Scientist: The target is an HPt domain-containing protein from the Bacteroidota/Chlorobiota group: MKLPEDPFIRELLPEFVDTWIQDIGAQFNALIEAKNWDDLYRFGHTLKGSCFQFGLDNIAAQGIELMGYAKEHDLDNAFKMGDILRNSFVEIKTELENNPDFK

The starting minibinder is: SEREERAIRLARVYAELQAERVERARRRGEDAEAVDRRQRRAARVIKRFIRRNLTSEAAIEEFMEILSDRFPDFLAAFLELLQ

Structure prediction before any mutation:
Amino acid sequence: MKLPEDPFIRELLPEFVDTWIQDIGAQFNALIEAKNWDDLYRFGHTLKGSCFQFGLDNIAAQGIELMGYAKEHDLDNAFKMGDILRNSFVEIKTELENNPDFK
Amino acid sequence: SEREERAIRLARVYAELQAERVERARRRGEDAEAVDRRQRRAARVIKRFIRRNLTSEAAIEEFMEILSDRFPDFLAAFLELLQ
């Protein structure tokens, strides 16, 4: 996987990634369990917008998928997105930890 | 400048994310101390980014106006860091 090259993005990226890993771990399963489709849609929309701005187009696409699942009340696919999203950000975090340019 | 406008846009995106996250945490009744620590950490990150990347007085004023208009609680955390 390739990290974004924009220096402004790279400067904020470690905290951005940590923020999302924390939110997915703390909030995602609760939204699914409560069947809170409106907040799940909003969660996906924020993922889409913030990830596009941070040059993470693959994760922004996952946010779009999540928005669709929330709109359709597709519990099974929405539930599966939790691990997909977390793994996507963990992969970036691992890349950041292995790159001396990110301190 | 165009470079500074890009930096402001990205800082705004990050601030919006953090403000939404704090708002959700408060709505769910998460521990107030933990939420406040999270907000202060986000403020420190944004402050460092702005200090490093915005050099013109006009750009700094523009960003402070955005915080004042859109993120007033977040602005309070920023002002504490200036002390």

Colleague: All structures and binding effects here are computed, and confirming them would take experiments.

Scientist: What do R6Y, V13M and N53I do to the binder?

Colleague: Predicted affinity falls sharply. Originally, binder Arg6 pairs with target Asp6, Val13 sits against target Ser50, Gln53 and Phe54, and Asn53 hydrogen-bonds to target Glu11. The mutant cannot be placed reliably, so its contacts are unknown.

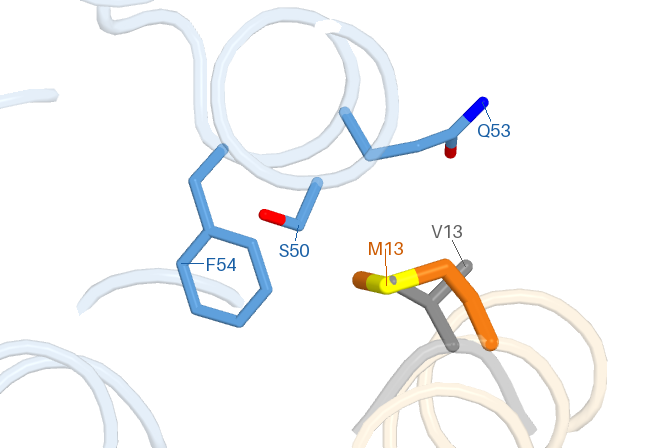
V13M beside target Ser50, Gln53 and Phe54, with the old side chain gray, the new one orange and target residues blue. Here and below, any dashes link polar atoms that lie close in one sampled model; only those that persist from model to model count as bonds in the text.

Scientist: What about E23R?

Colleague: Predicted affinity is essentially unchanged. Neither side chain at this first-helix position keeps a lasting contact with the target.

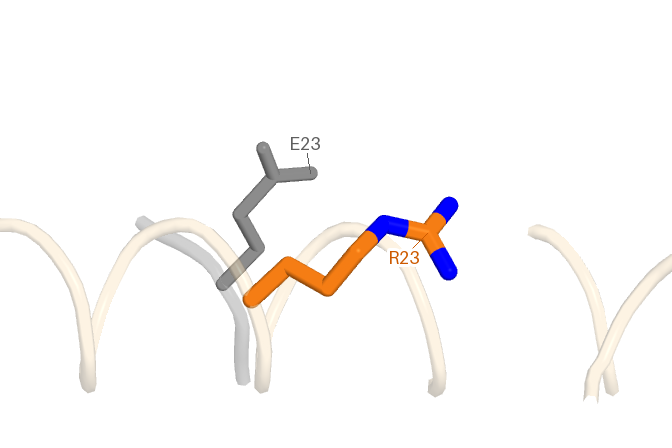
E23R, with no target residue near enough to draw.

Scientist: And E20H, R28S and F49Y?

Colleague: Predicted affinity falls. Binder His20 loses glutamate's hydrogen bond to target Thr46, and Ser28 gives up a faint contact with target Gln27. Binder Tyr49 gains a hydrogen bond to the backbone of target Phe8, apparently without offsetting the other changes.

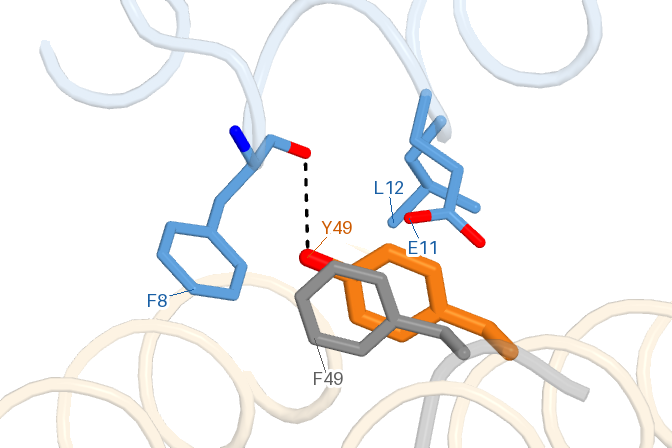
F49Y beside target Phe8, Glu11 and Leu12.

Scientist: How does Y14F with Q83D fare?

Colleague: Predicted affinity rises, making this mutant the baseline for further mutations. In the first helix, binder Phe14 keeps tyrosine's contacts with target Glu15, Phe16 and Phe54 and adds Leu12. Shedding the hydroxyl may suit this largely nonpolar patch. Binder position 83 stays off the interface, though neither mutation is tested alone.

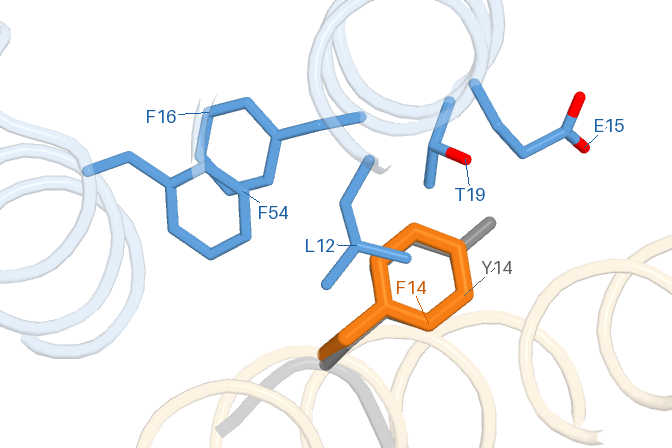
Y14F among target Leu12, Glu15, Phe16 and Phe54.

Scientist: What does F49Y do by itself?

Colleague: It lowers predicted affinity. Either ring, projecting from the binder's second helix, lies against target Phe8, Glu11 and Leu12, so the contacts do not explain the drop.

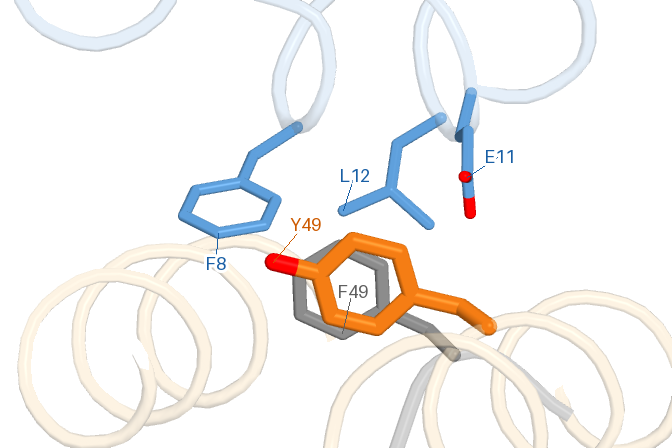
F49Y near target Phe8, Glu11 and Leu12.

Scientist: Suppose we combine R27K, R28Q and V45I.

Colleague: Predicted affinity holds about level. Binder Lys27 gains a salt bridge to target Asp39, Gln28 adds a hydrogen bond to the backbone of target Gln27, and Ile45 meets target Glu15 as valine does. The extra contacts bring no evident benefit.

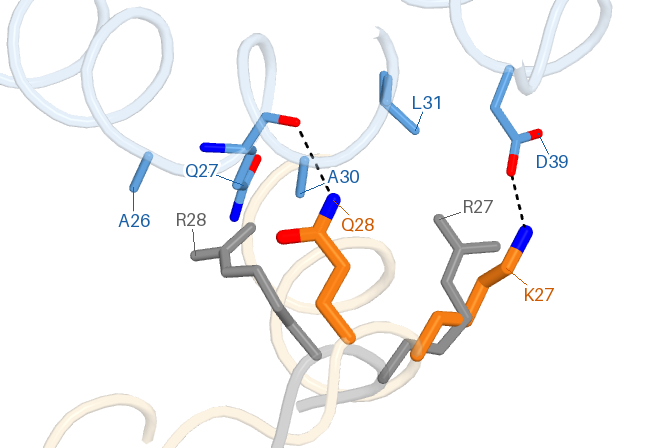
R28Q and R27K near target Gln27, Ala30 and Asp39.

Scientist: What about R3L, R24D and R41K?

Colleague: There is little change in predicted affinity. Binder position 24 trades target Asp23 and Gln27 for a salt bridge to target Arg42, which may compensate. Binder Leu3 only grazes target Phe8, while Lys41 keeps the bridge to target Glu15 but loses the one to Asp18.

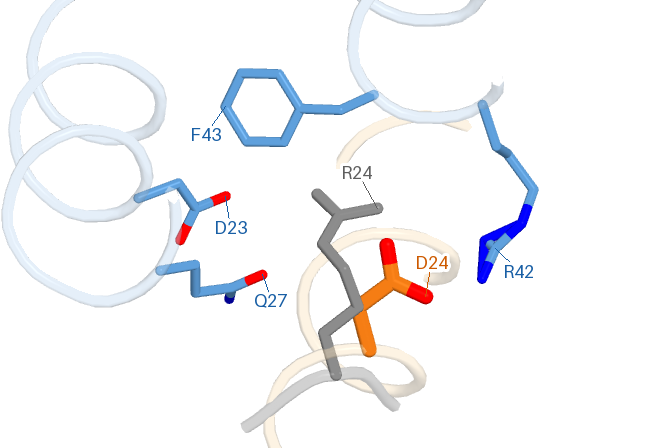
R24D among target Asp23, Gln27, Arg42 and Phe43.

Scientist: And R3D, R6L and R28Q?

Colleague: Predicted affinity stays about the same. Binder positions 3 and 6 still touch target Phe8, although the salt bridge to target Asp6 disappears. Binder position 28 shifts from target Gln27 to Leu31. The baseline stands.

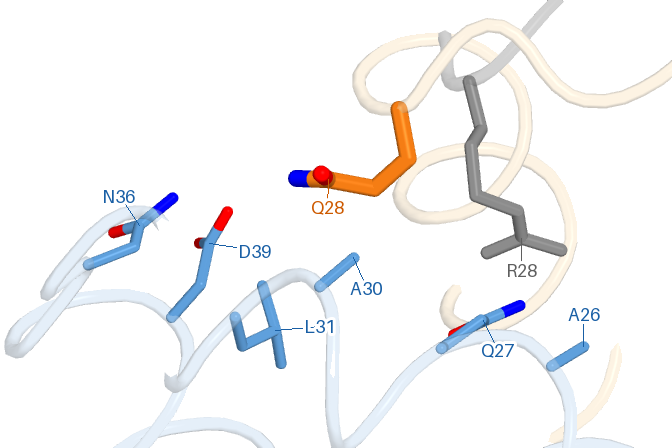
R28Q near target Gln27 and Leu31.

Scientist: What happens with A7F, F14Y and R24L?

Colleague: Predicted affinity falls steeply. Binder Tyr14 retains target Glu15 but loses Leu12, Phe16 and Phe54. Binder Leu24 cannot make arginine's polar bonds to target Asp23 and Gln27, while Phe7 still touches target Phe8. Lost packing, lost bonds or added bulk could each contribute.

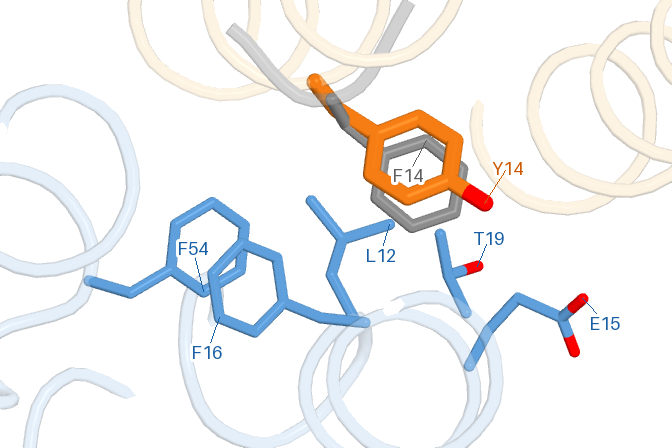
F14Y among target Leu12, Glu15, Phe16 and Phe54.

Scientist: How about V13M with F49N?

Colleague: Predicted affinity falls far, and no dependable bound arrangement emerges. The binder loses the ring that covers target Phe8, Glu11 and Leu12. Both mutants carrying Met13 behave this way, which suggests crowding near target Ser50, Gln53 and Phe54 without proving it.

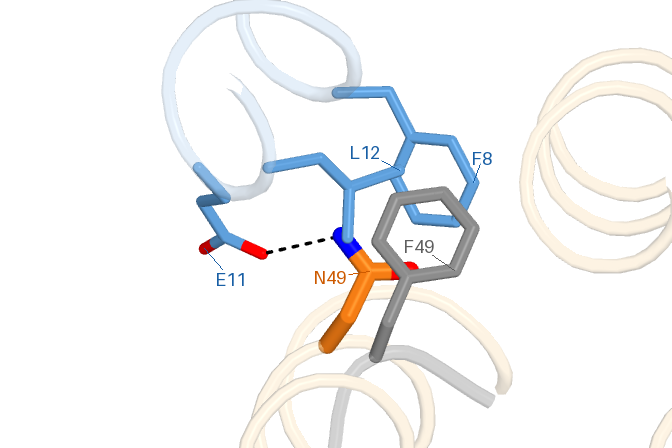
F49N beside target Phe8, Glu11 and Leu12.

Scientist: What do V13A, F49Y and R70E give?

Colleague: A rise in predicted affinity, and all three enter the baseline. Binder Ala13 keeps target Ser50 and Gln53 but releases Phe54, and Tyr49 hydrogen-bonds to the backbone of target Phe8. Binder Glu70 makes no lasting contact, while Glu20 gains a salt bridge to target Arg42. Since F49Y alone is unfavorable, the smaller residue at 13 may let the binder settle differently.

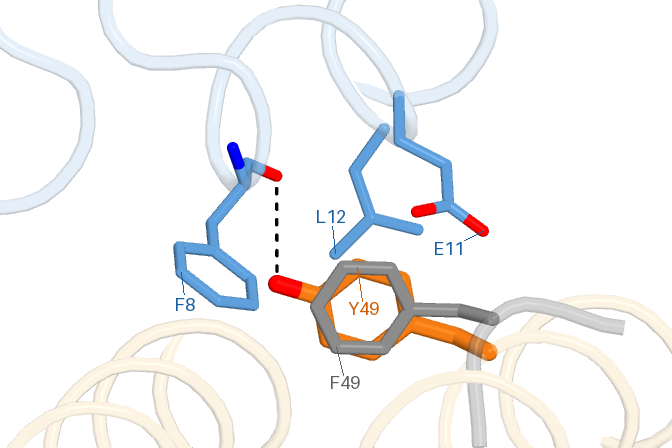
F49Y with target Phe8, Glu11 and Leu12.

Scientist: And F14D, E16R and R24Q?

Colleague: Predicted affinity falls heavily. Binder Asp14 loses the ring's contacts with target Glu15 and Phe16 and puts a charge against Phe54, which is probably costly. Binder Gln24 forfeits the salt bridge to target Asp23, and position 16 remains off the interface.

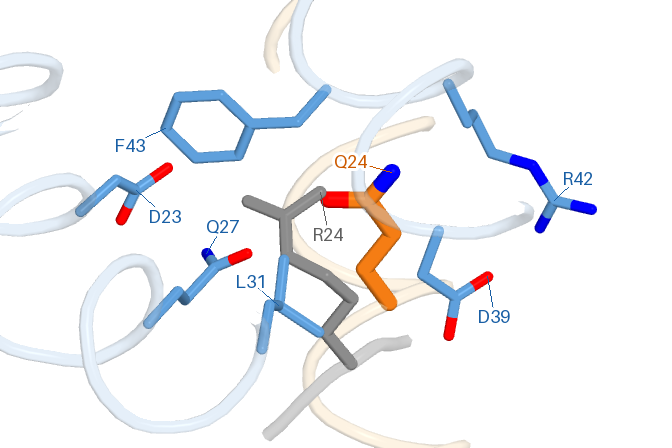
R24Q near target Asp23, Gln27, Arg42 and Phe43.

Scientist: What about R9M with R27A?

Colleague: The fall in predicted affinity is large. Binder Met9 loses a glancing contact with target Gln53, and Ala27 loses the salt bridge to target Asp39. Binder Leu10 also leaves target Gln53 and Phe54, so the disturbance may spread beyond the mutated sites.

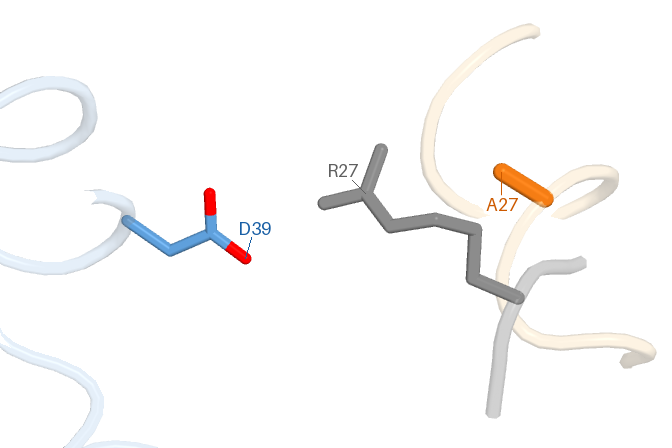
R27A beside target Asp39.

Scientist: What does A7V do?

Colleague: Predicted affinity rises, and Val7 joins the baseline. Both alanine and valine, early in the binder's first helix, rest against target Phe8. With no new partner, the likely explanation is that valine covers that ring more fully.

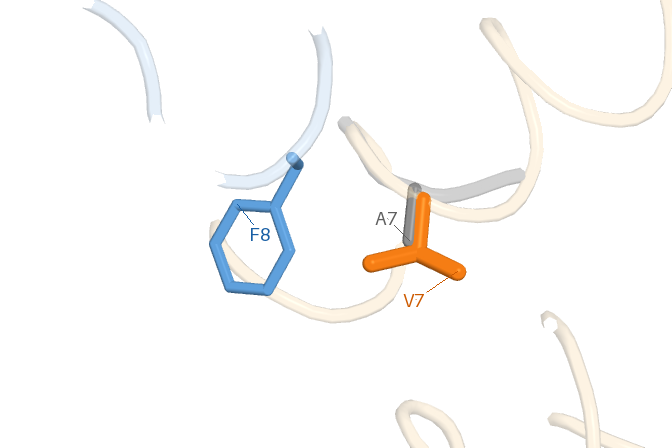
A7V beside target Phe8.

Scientist: How do R6S, Y49F and M64L fare?

Colleague: They lower predicted affinity. Binder Ser6 loses the salt bridge to target Asp6, and Phe49 lacks the hydroxyl that bonds to the backbone of target Phe8. Either loss could matter. Binder position 64, in the third helix, has no steady partner on the target.

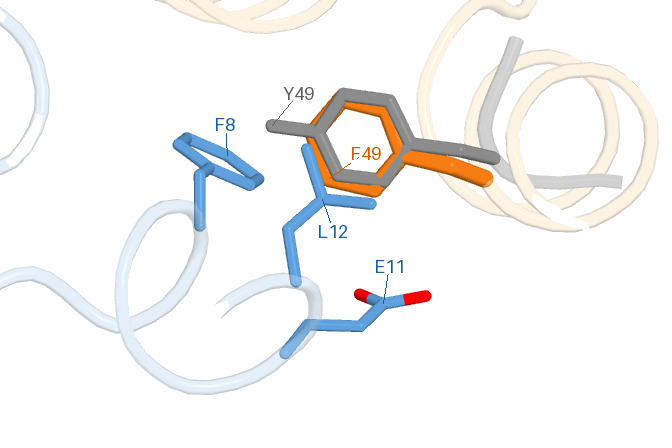
Y49F near target Phe8, Glu11 and Leu12.

Scientist: And R6Y, L10M and R41G?

Colleague: Predicted affinity falls sharply. Binder Tyr6 replaces the salt bridge to target Asp6 with a hydrogen bond, Met10 keeps target Ile9 and Phe54 but loses Phe8 and Gln53, and Gly41 gives up the bridge to target Glu15. Their individual costs cannot be separated.

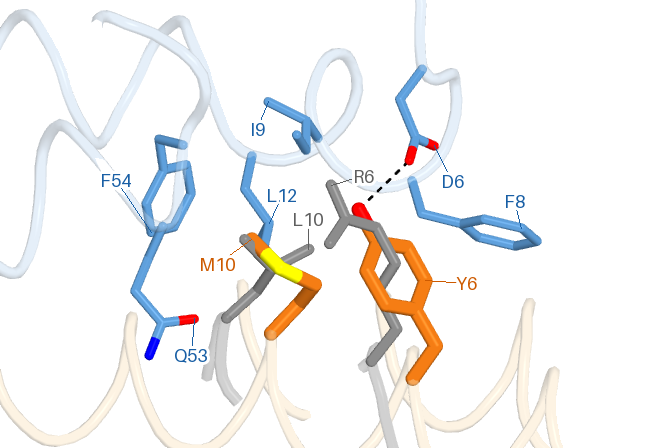
L10M and R6Y among target Asp6, Phe8, Ile9, Gln53 and Phe54.

Scientist: What about R27G alone?

Colleague: Predicted affinity falls. Binder Arg27 pairs with target Asp39 despite lying near the target's positive Arg42. Glycine removes that pairing and may also loosen the helix.

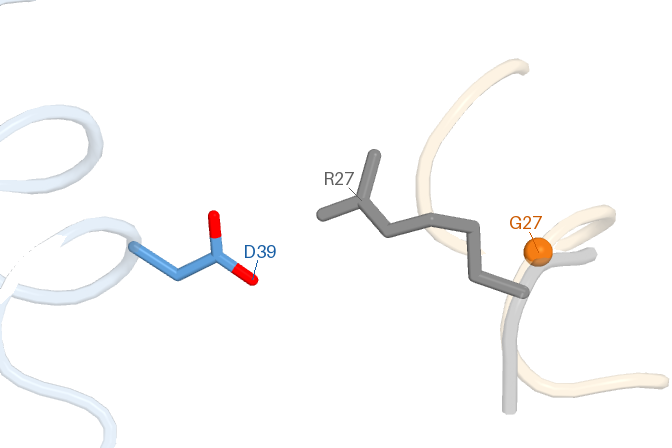
R27G beside target Asp39.

Scientist: What happens with R28L and R52E?

Colleague: This mutant has lower predicted affinity. Binder Glu52 turns a salt bridge with target Glu11 into a meeting of negative charges, a plausible penalty. Binder Leu28 touches target Gln27 and Leu31 but loses a hydrogen bond to the backbone of target Ala26.

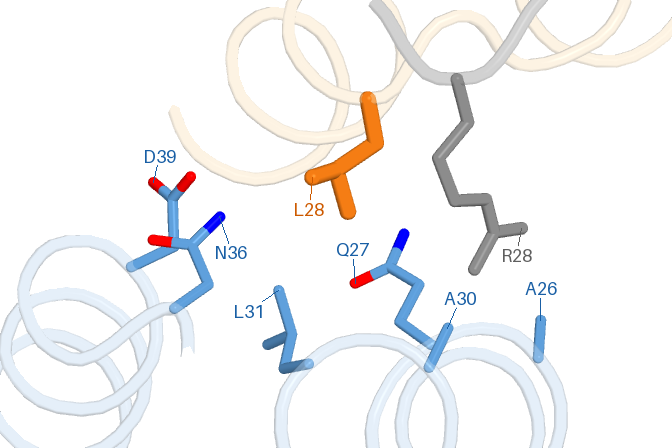
R28L near target Ala26, Gln27 and Leu31.

Scientist: And R3P, A15L and E23R?

Colleague: Predicted affinity rises, and all three are kept. Binder Pro3 preserves contact with target Phe8, while Leu15 stays off the interface. Binder position 23 switches its salt bridge from target Arg42 to Asp39, though it still lies against Arg42. E23R alone is neutral in the starting design, so the gain may depend on the altered background or the companion mutations.

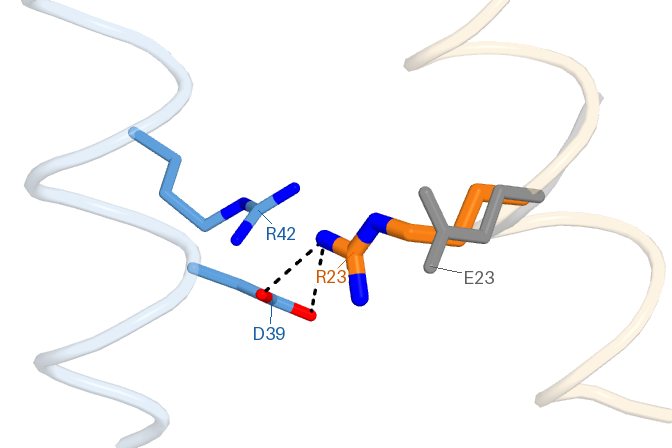
E23R beside target Asp39 and Arg42.

Scientist: Which design comes out best overall?

Colleague: That one, with a confidently modelled interface and predicted affinity far above the start. It carries R3P, A7V, V13A, Y14F, A15L, E23R, F49Y, R70E and Q83D: SEPEERVIRLARAFLELQAERVRRARRRGEDAEAVDRRQRRAARVIKRYIRRNLTSEAAIEEFMEILSDEFPDFLAAFLELLD

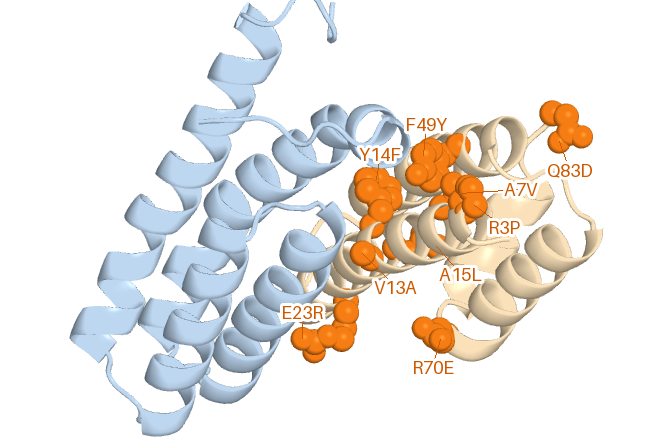
The final complex, with the target pale blue, the binder pale orange and side chains that differ from the start as orange spheres.

Scientist: So what does this target want from a binder?

Colleague: The predictions favor a nonpolar face on the binder's first helix: Val7 and Leu10 against target Phe8, a small Ala13 by target Ser50 and Gln53, and Phe14 and Leu17 against target Phe16. Binder position 49 suits an aromatic ring, with tyrosine's value apparently depending on its surroundings.

Around that core, they favor binder arginines facing target acids: 6 with Asp6, 52 with Glu11, 41 with Glu15, 24 with Asp23, and 23 or 27 with Asp39. In the best design, binder Arg23 holds that last pairing. Binder positions 3 and 28 appear more tolerant.

They disfavor stripping the side chain from binder position 27. On the less certain evidence of combined mutations, they also argue against methionine at 13, a polar or charged group at 14, losing the ring at 49, glycine at 41 and an acid at 52.